Antibody variants against a PilZ domain-containing protein

A lysine on one strand of the target, a PilZ domain-containing protein, met both chains of the starting antibody Fv, pairing with a heavy-chain glutamate and lying against a light-chain phenylalanine. Every structure here was computed, and every gain or loss is an estimate rather than a measurement.

Target: MIELRKSPRITVTWRAGVKLPDGKLVLAKLVNISAEGVLLHTTENLIPQRSYPMLIEIPGIFQESQIYKVSCKGTIRHAILSGEVYHVGIQLSEMSELHTELVTAWISKTAHLS

Starting design: VH: QVQLQESGPGLVKPSETLSLTCTVSGFSLSENELHWVRQAPGKGLEWLGVIEILGTTDYNTPFTSRLTISVDTSKNQFSLKLSSVTAADTAVYYCARNGYGDSFHWGQGTLVTVSS VL: EIVLTQSPDFQSVTPKEKVTITCRASQSIFRGLHWYQQKPDQSPKLLIKDASTLESGIPSRFSGSGSGTDFTLTINSLEAEDAATYYCQQVLVFPFTFGQGTKLEIK

Predicted starting complex, target first:
Amino acid sequence: MIELRKSPRITVTWRAGVKLPDGKLVLAKLVNISAEGVLLHTTENLIPQRSYPMLIEIPGIFQESQIYKVSCKGTIRHAILSGEVYHVGIQLSEMSELHTELVTAWISKTAHLS
Amino acid sequence: QVQLQESGPGLVKPSETLSLTCTVSGFSLSENELHWVRQAPGKGLEWLGVIEILGTTDYNTPFTSRLTISVDTSKNQFSLKLSSVTAADTAVYYCARNGYGDSFHWGQGTLVTVSS
Amino acid sequence: EIVLTQSPDFQSVTPKEKVTITCRASQSIFRGLHWYQQKPDQSPKLLIKDASTLESGIPSRFSGSGSGTDFTLTINSLEAEDAATYYCQQVLVFPFTFGQGTKLEIK
Repeated sequence: MIELRKSPRITVTWRAGVKLPDGKLVLAKLVNISAEGVLLHTTENLIPQRSYPMLIEIPGIFQESQIYKVSCKGTIRHAILSGEVYHVGIQLSEMSELHTELVTAWISKTAHLS
Repeated sequence: QVQLQESGPGLVKPSETLSLTCTVSGFSLSENELHWVRQAPGKGLEWLGVIEILGTTDYNTPFTSRLTISVDTSKNQFSLKLSSVTAADTAVYYCARNGYGDSFHWGQGTLVTVSS
Repeated sequence: EIVLTQSPDFQSVTPKEKVTITCRASQSIFRGLHWYQQKPDQSPKLLIKDASTLESGIPSRFSGSGSGTDFTLTINSLEAEDAATYYCQQVLVFPFTFGQGTKLEIK
């Protein structure tokens, strides 16, 4: 099968946090990631087309006990309730080139392991 | 435009708690990592710890039992408390912030001397 | 923790000459390294962020290069005002760490 779009998105079990306008912190499970977006599982309904400050915890590639704290912003593209958990698609922005390189390195590592 | 200014007592007695405040302007405390770094006279730079945008802290290993970093958003301030100080804690203390893709911005530093 | 080792510890240099300072990380930090200049009684001044990006307001004689574990700060035509101590800092993973410093003096 020829993959017409090499969309470098990997399945992960990482942690993320989203900061709401009222100061409430929403913890979430990050279930997949690319350089441009993430999918989160959370108990909160996040409003589409809104942008929130986010923190993503990315394990170190060489020592997974080291945690990289990645600050960025995310725009909610969709939120779908499945059971008691919202599946929230988020477009990332304001992620540094350094942190983008880290995500890309993880994608490369995971593609190697297939 | 981004400004950070450390303040606190210049002299602290051994065994007491060192308390410093960093007053900020030009950025949101809630959207930035807030760091403390120190430099003993004639020595290099030592990172002490951070409070992240979600409010969790991460302290350098030698300080985990003595260091507390906290934020007061109503006053545009974040603070350092270092308990049980000794002469080895004499240093210039810097506050700093790091934001979305921004450079590390430093305060001017304040000297704290630990002496009887 | 990630150890940064700078070389040299000291360098006495003639104005107008090229100066090279290195920083080696104990594990890959990608491009997550900053370079600072510090003069006596001043806070550190950021020169280079993310290994190679020149900070606004820093003279173009300063440049940085490297990624992974090996990094270099270059001053292409030393000026007298460049006499200072230079530090590298890794900014990828907590705890952030600094190199031990490189002191430059003018001959």

Numbering is sequential along each chain. Antibody residues are marked heavy or light, and all others belong to the target. Each step was compared with the reference, the best design up to that point.

The first swap, heavy E52D, shortened a glutamate that lay against target Lys69 and formed a salt bridge with it. Predicted affinity was much higher, and this became the reference. Aspartate kept the bridge, while heavy Asp102 gained a hydrogen bond to Ser96 and light Arg31 settled against Glu97 and Leu98. The shorter acid may have let the whole antibody sit closer.

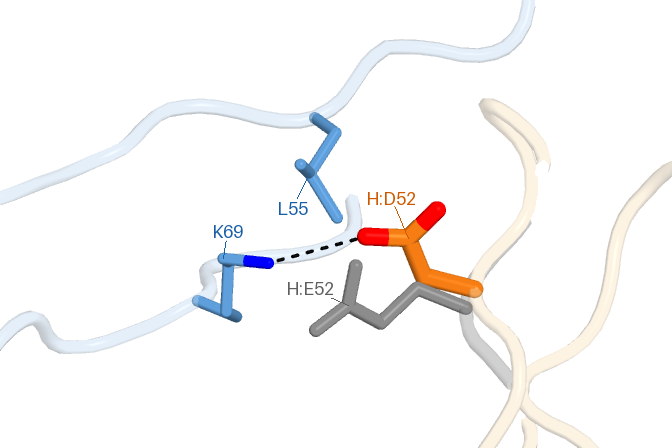
Heavy E52D beside target Leu55 and Lys69, with the old side chain gray, the new one orange and target residues blue. The close-ups each come from a single predicted structure, whose polar contacts are dashed; the discussion ignores those that don't recur across predictions.

Light V91A trimmed a valine that only grazed target Leu98. The variant was predicted to bind more weakly. Alanine made no lasting contact, and light Phe30 and Arg31 lost some packing, so the valine may have supported their loop.

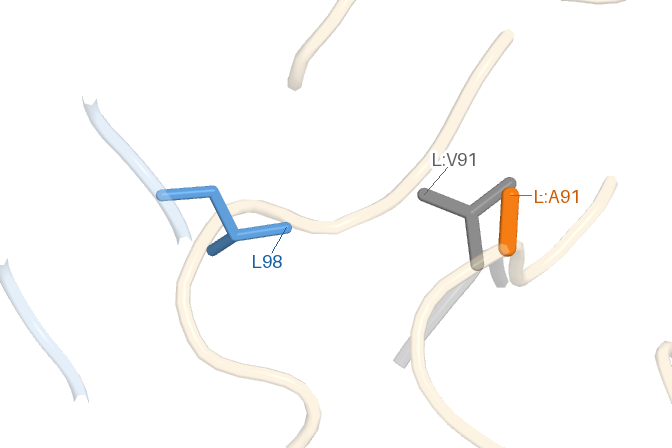
Light V91A near target Leu98.

Heavy D102Q/light F30P replaced the aspartate bonded to Ser96 and a phenylalanine spread across Ile61, Phe62, Glu101, Leu102 and Ala105. The predicted loss was large, and the complex could not be modelled reliably. Losing that broad aromatic contact is a plausible cause, though the swaps were not separated.

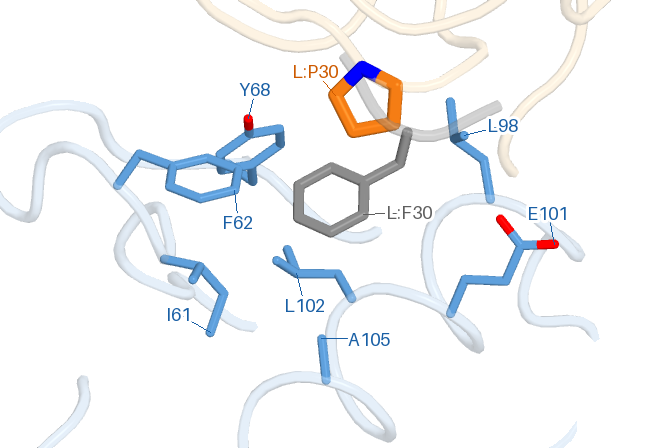
Light F30P with target Ile61, Phe62, Glu101, Leu102 and Ala105.

In heavy D102K/light S28G, the same aspartate changed along with a serine resting on Phe62. Predicted affinity was lower. Lysine merely brushed Glu94 and glycine held no steady contact, so either lost interaction could have mattered.

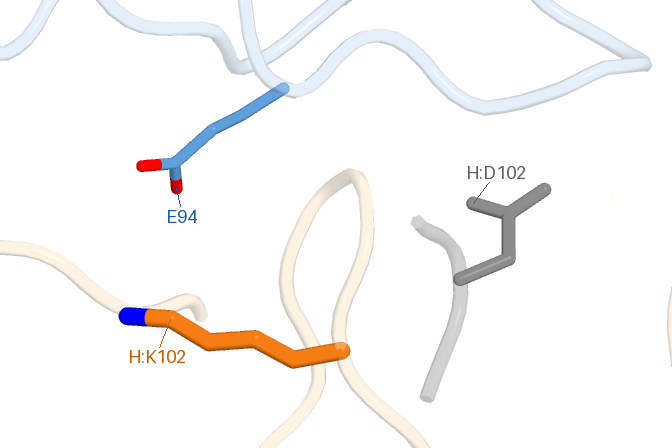
Heavy D102K near target Glu94, with the old binder laid onto the new pose.

Heavy L54Q/D102F exchanged a leucine lying on Gly17 and Leu55, together with the partner of Ser96. The pair was predicted to be very harmful. No dependable pose emerged, leaving it unclear whether the lost hydrophobic contact or the added ring was responsible.

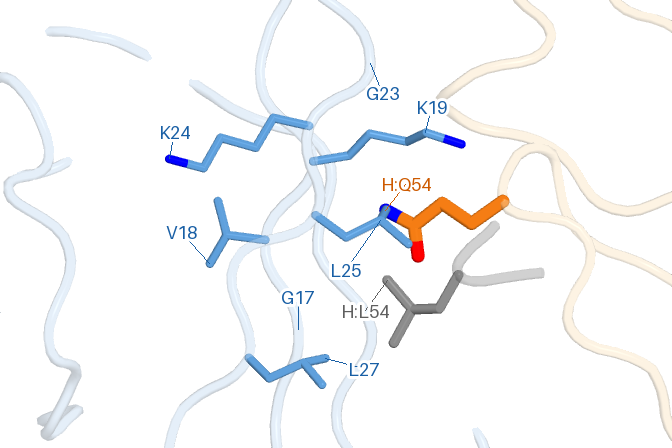
Heavy L54Q near target Gly17, Lys19 and Leu25, with the variant laid onto the earlier pose.

Light Q27M/G32Y altered a glutamine hydrogen-bonded to Gln66 and a glycine just touching Leu98. This design was predicted to bind far more weakly, and its placement was uncertain. Methionine cannot replace the amide's hydrogen bond, and tyrosine may have crowded the target helix.

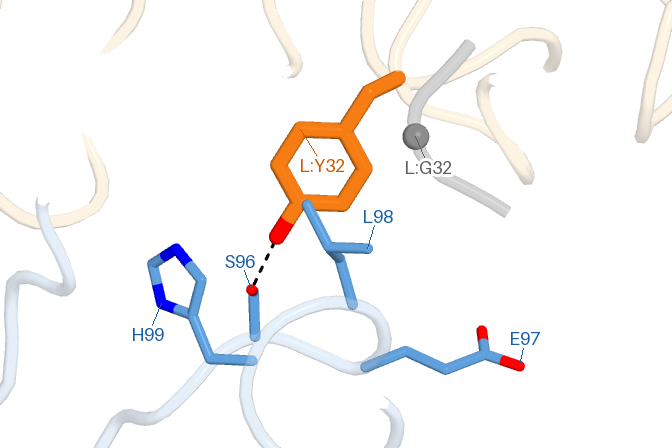
Light G32Y beside target Ser96, Glu97, Leu98 and His99.

Light G32D changed only that glycine beside Leu98. Predicted affinity was much lower, with no convincing pose. Taken with the tyrosine variant, this suggests little room for a side chain, and a charge would also suit the neighbouring leucine poorly.

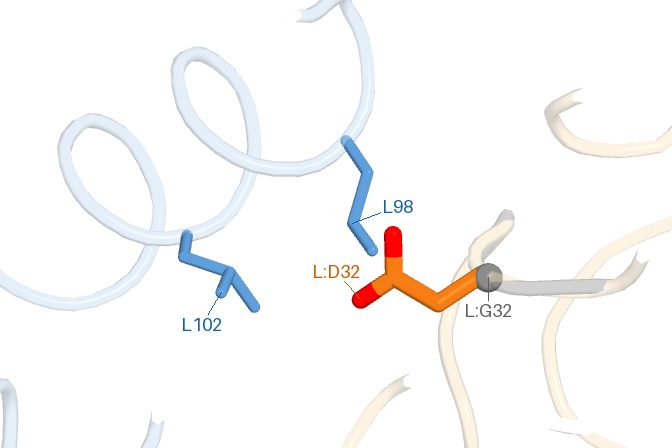
Light G32D near target Leu98 and Leu102, with the variant laid onto the earlier pose.

Heavy Y100D/light Q27H replaced a tyrosine covering Ser71, Cys72, Lys73 and Glu94, plus the glutamine bonded to Gln66. A large predicted loss followed, and the antibody found no clear position. Trading a broad ring for an acid near Glu94 was probably costly, although histidine may have contributed.

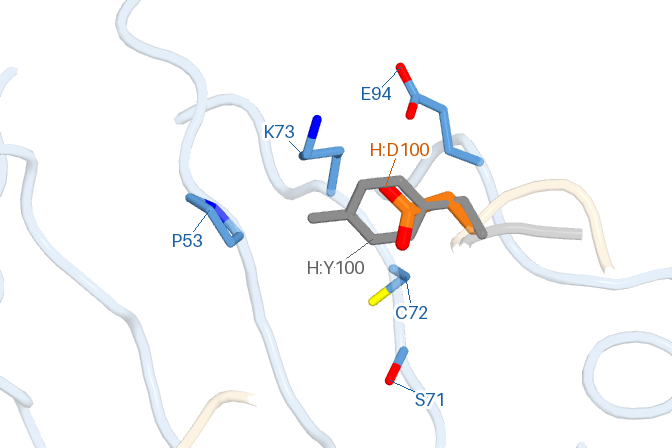
Heavy Y100D with target Ser71, Cys72, Lys73 and Glu94.

Light F94W enlarged the ring lying against Lys69. The swap was predicted to be strongly harmful. Tryptophan still met the lysine, but heavy Asp102 lost its bond to Ser96, and light Phe30 and Arg31 lost packing on the helix. The extra bulk may have shifted the antibody.

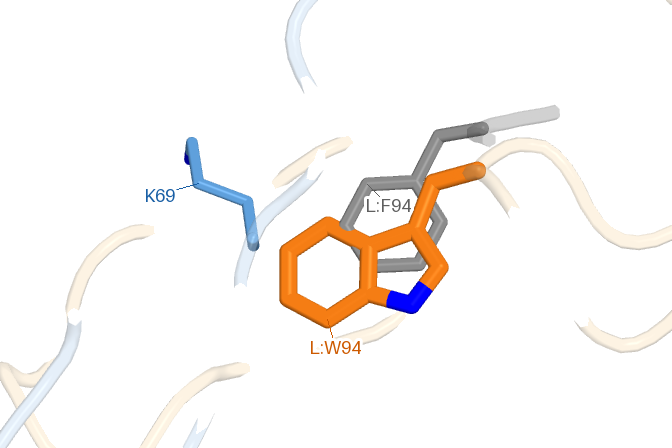
Light F94W against target Lys69.

Light L92I reshaped a leucine nestled among Tyr68, Leu98 and Leu102. Predicted affinity was far lower. Isoleucine no longer reached Leu102, and light Arg31 lost contacts with Leu98 and Glu101. With hydrophobicity almost unchanged, the position of the side-chain branch probably made the difference.

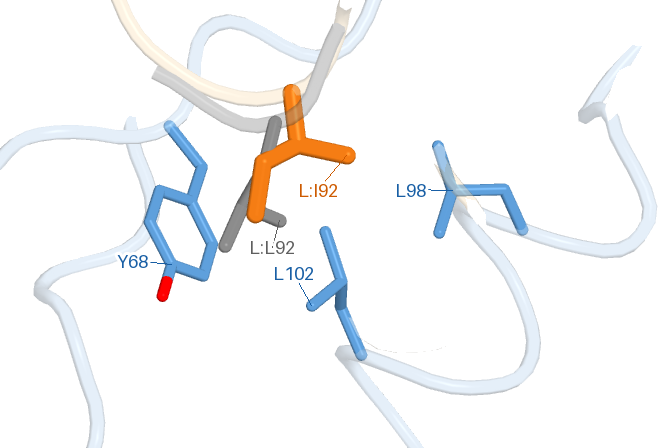
Light L92I among target Tyr68, Leu98 and Leu102.

Heavy D52N/light V93D neutralized the partner of Lys69 and put a charge where valine had touched Gln66 and Tyr68. The variant was predicted to bind much more weakly. Asparagine rested on Leu55 without the salt bridge, and the new aspartate kept only Tyr68. Heavy Asp58 picked up Lys69, apparently without making up for those changes.

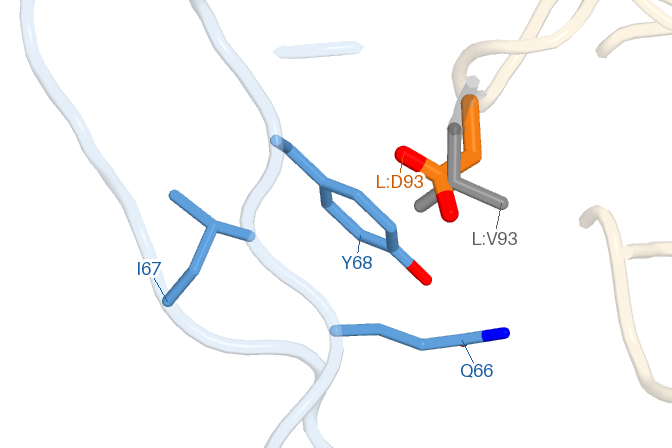
Light V93D beside target Gln66, Ile67 and Tyr68.

Light L92F placed a ring where leucine had met Tyr68, Leu98 and Leu102. This was a predicted loss. Phenylalanine gave up Leu98, and light Arg31 lost its salt bridge to Glu101. Of the three residues tried, leucine alone seemed shaped to reach both target leucines.

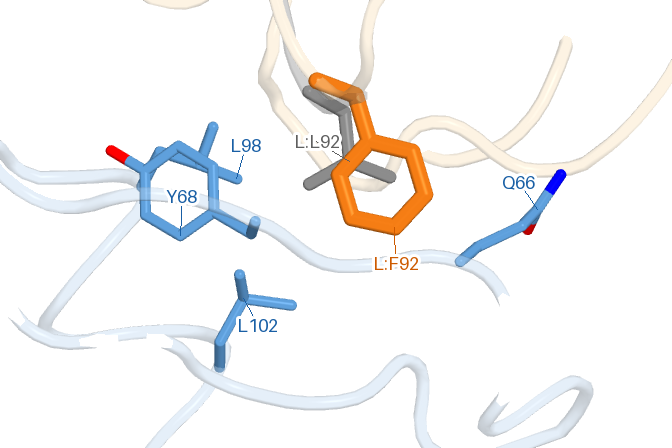
Light L92F with target Gln66, Tyr68, Leu98 and Leu102.

Light F30N substituted a small amide for the ring spanning Ile61, Phe62 and the helix around Leu102. Predicted affinity was much lower. Asparagine only skimmed Leu98, suggesting that this largely nonpolar patch needed a broad hydrophobic cover.

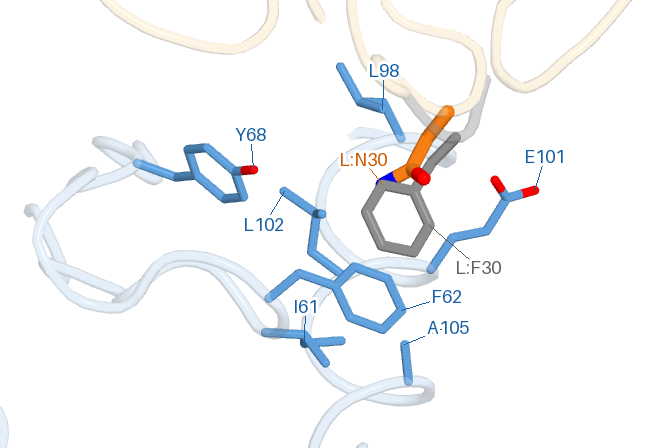
Light F30N with target Ile61, Phe62, Leu98 and Leu102.

Light I29Y/R31K changed an isoleucine grazing Leu98 and an arginine that lay on Glu97 and Leu98 and formed salt bridges with Glu97 and Glu101. Together they were predicted to be harmful. Lysine kept Leu98 and the Glu101 bridge but lost Glu97, while tyrosine scarcely reached Phe62 and Tyr68. Arginine's wider charged group may span the two acids better.

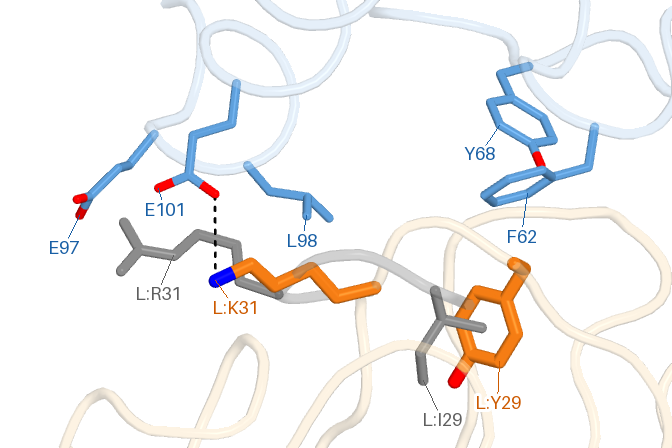
Light I29Y/R31K near target Phe62, Tyr68, Glu97, Leu98 and Glu101.

Heavy G55D/G101Q gave side chains to two glycines, the first without steady contact and the second just brushing Glu94 and Ser96. The variant was predicted to bind more tightly and became the reference. Aspartate formed a salt bridge with Lys19, while glutamine hydrogen-bonded to Glu94 and lay against it and Ser96. Either new polar pairing could explain the gain.

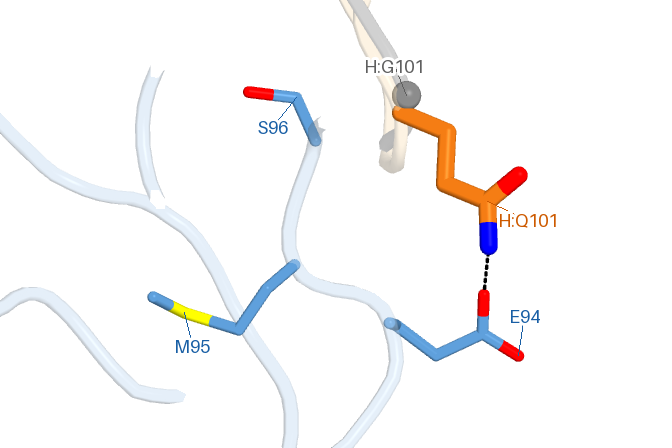
Heavy G101Q beside target Glu94, Met95 and Ser96.

Heavy Q101A/light F30L shortened that glutamine on Glu94 and replaced the ring then touching Phe62, Glu101 and Leu102. The predicted loss was large. Alanine lacked the hydrogen bond, and leucine met Leu98 and Leu102 but missed Phe62 and Glu101. Both smaller residues may have lacked the necessary reach.

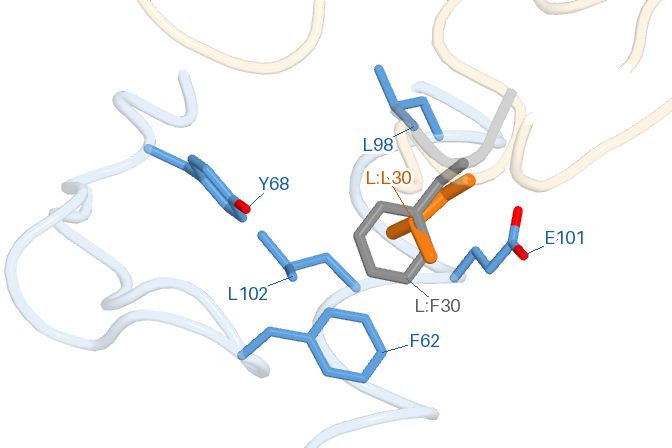
Light F30L with target Phe62, Leu98, Glu101 and Leu102.

Heavy D102L/S103D replaced an aspartate that by then only skimmed Ser96, Leu98 and His99, and a serine with no stable target contact. Predicted affinity was higher, and both swaps joined the reference. Leucine packed against all three residues, while the new aspartate stayed off the target. Better nonpolar packing is the likelier explanation, though an indirect effect of heavy Asp103 remains possible.

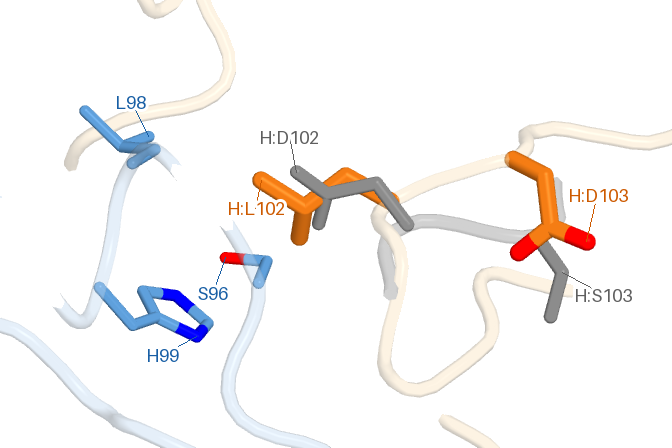
Heavy D102L/S103D near target Ser96, Leu98 and His99.

Heavy L102Y/light R31H exchanged that leucine on Ser96, Leu98 and His99 and the arginine bridging Glu97 and Glu101. This design was predicted to bind far more weakly. Tyrosine kept His99 and bonded to the Lys69 backbone, while histidine offered only a hydrogen bond to Glu101. Heavy Asp55 and Gln101 also lost their polar pairings, which suggests a wider shift.

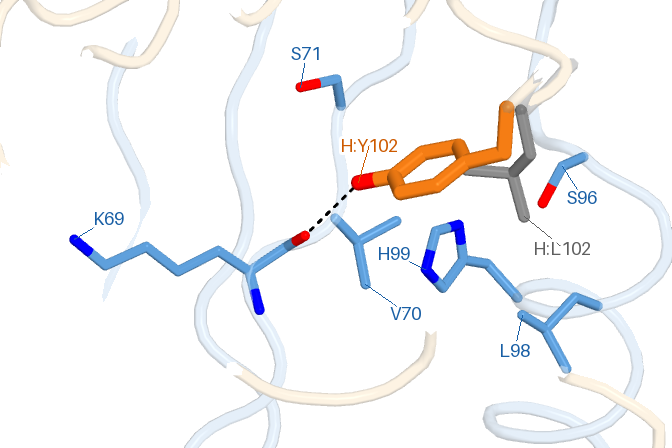
Heavy L102Y with target Lys69, Ser96, Leu98 and His99.

The best design overall carried heavy E52D/G55D/G101Q/D102L/S103D with an unchanged light chain, and was predicted to bind much more tightly than the start.

Final design: VH: QVQLQESGPGLVKPSETLSLTCTVSGFSLSENELHWVRQAPGKGLEWLGVIDILDTTDYNTPFTSRLTISVDTSKNQFSLKLSSVTAADTAVYYCARNGYQLDFHWGQGTLVTVSS VL: EIVLTQSPDFQSVTPKEKVTITCRASQSIFRGLHWYQQKPDQSPKLLIKDASTLESGIPSRFSGSGSGTDFTLTINSLEAEDAATYYCQQVLVFPFTFGQGTKLEIK

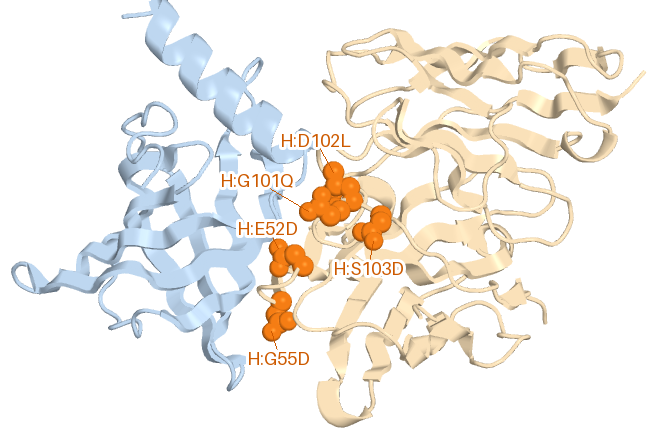
The final complex, with the target pale blue, the antibody pale orange and side chains that differ from the start as orange spheres.

Against this target, the predictions favor closely fitted hydrophobic residues along the helix bearing Leu98 and Leu102: phenylalanine at light 30, leucine at light 92, valine at light 91 and, on evidence from paired swaps, leucine at heavy 102. Glycine at light 32 appears to leave room for that helix. Around target Lys69, they favor a short acid at heavy 52 and phenylalanine at light 94.

With less certainty, since these positions changed only in pairs, they favor heavy Tyr100 across Ser71 to Lys73, heavy Leu54 on Leu55 and light Val93 on Tyr68. The same holds for the polar partners: light Arg31 for Glu97 and Glu101, heavy Asp55 for Lys19, and heavy Gln101 for Glu94. They argue against small polar or charged residues on the helix's hydrophobic face, extra bulk at light 32 or 94, and any assumption that a similar side chain will fit where leucine does at light 92.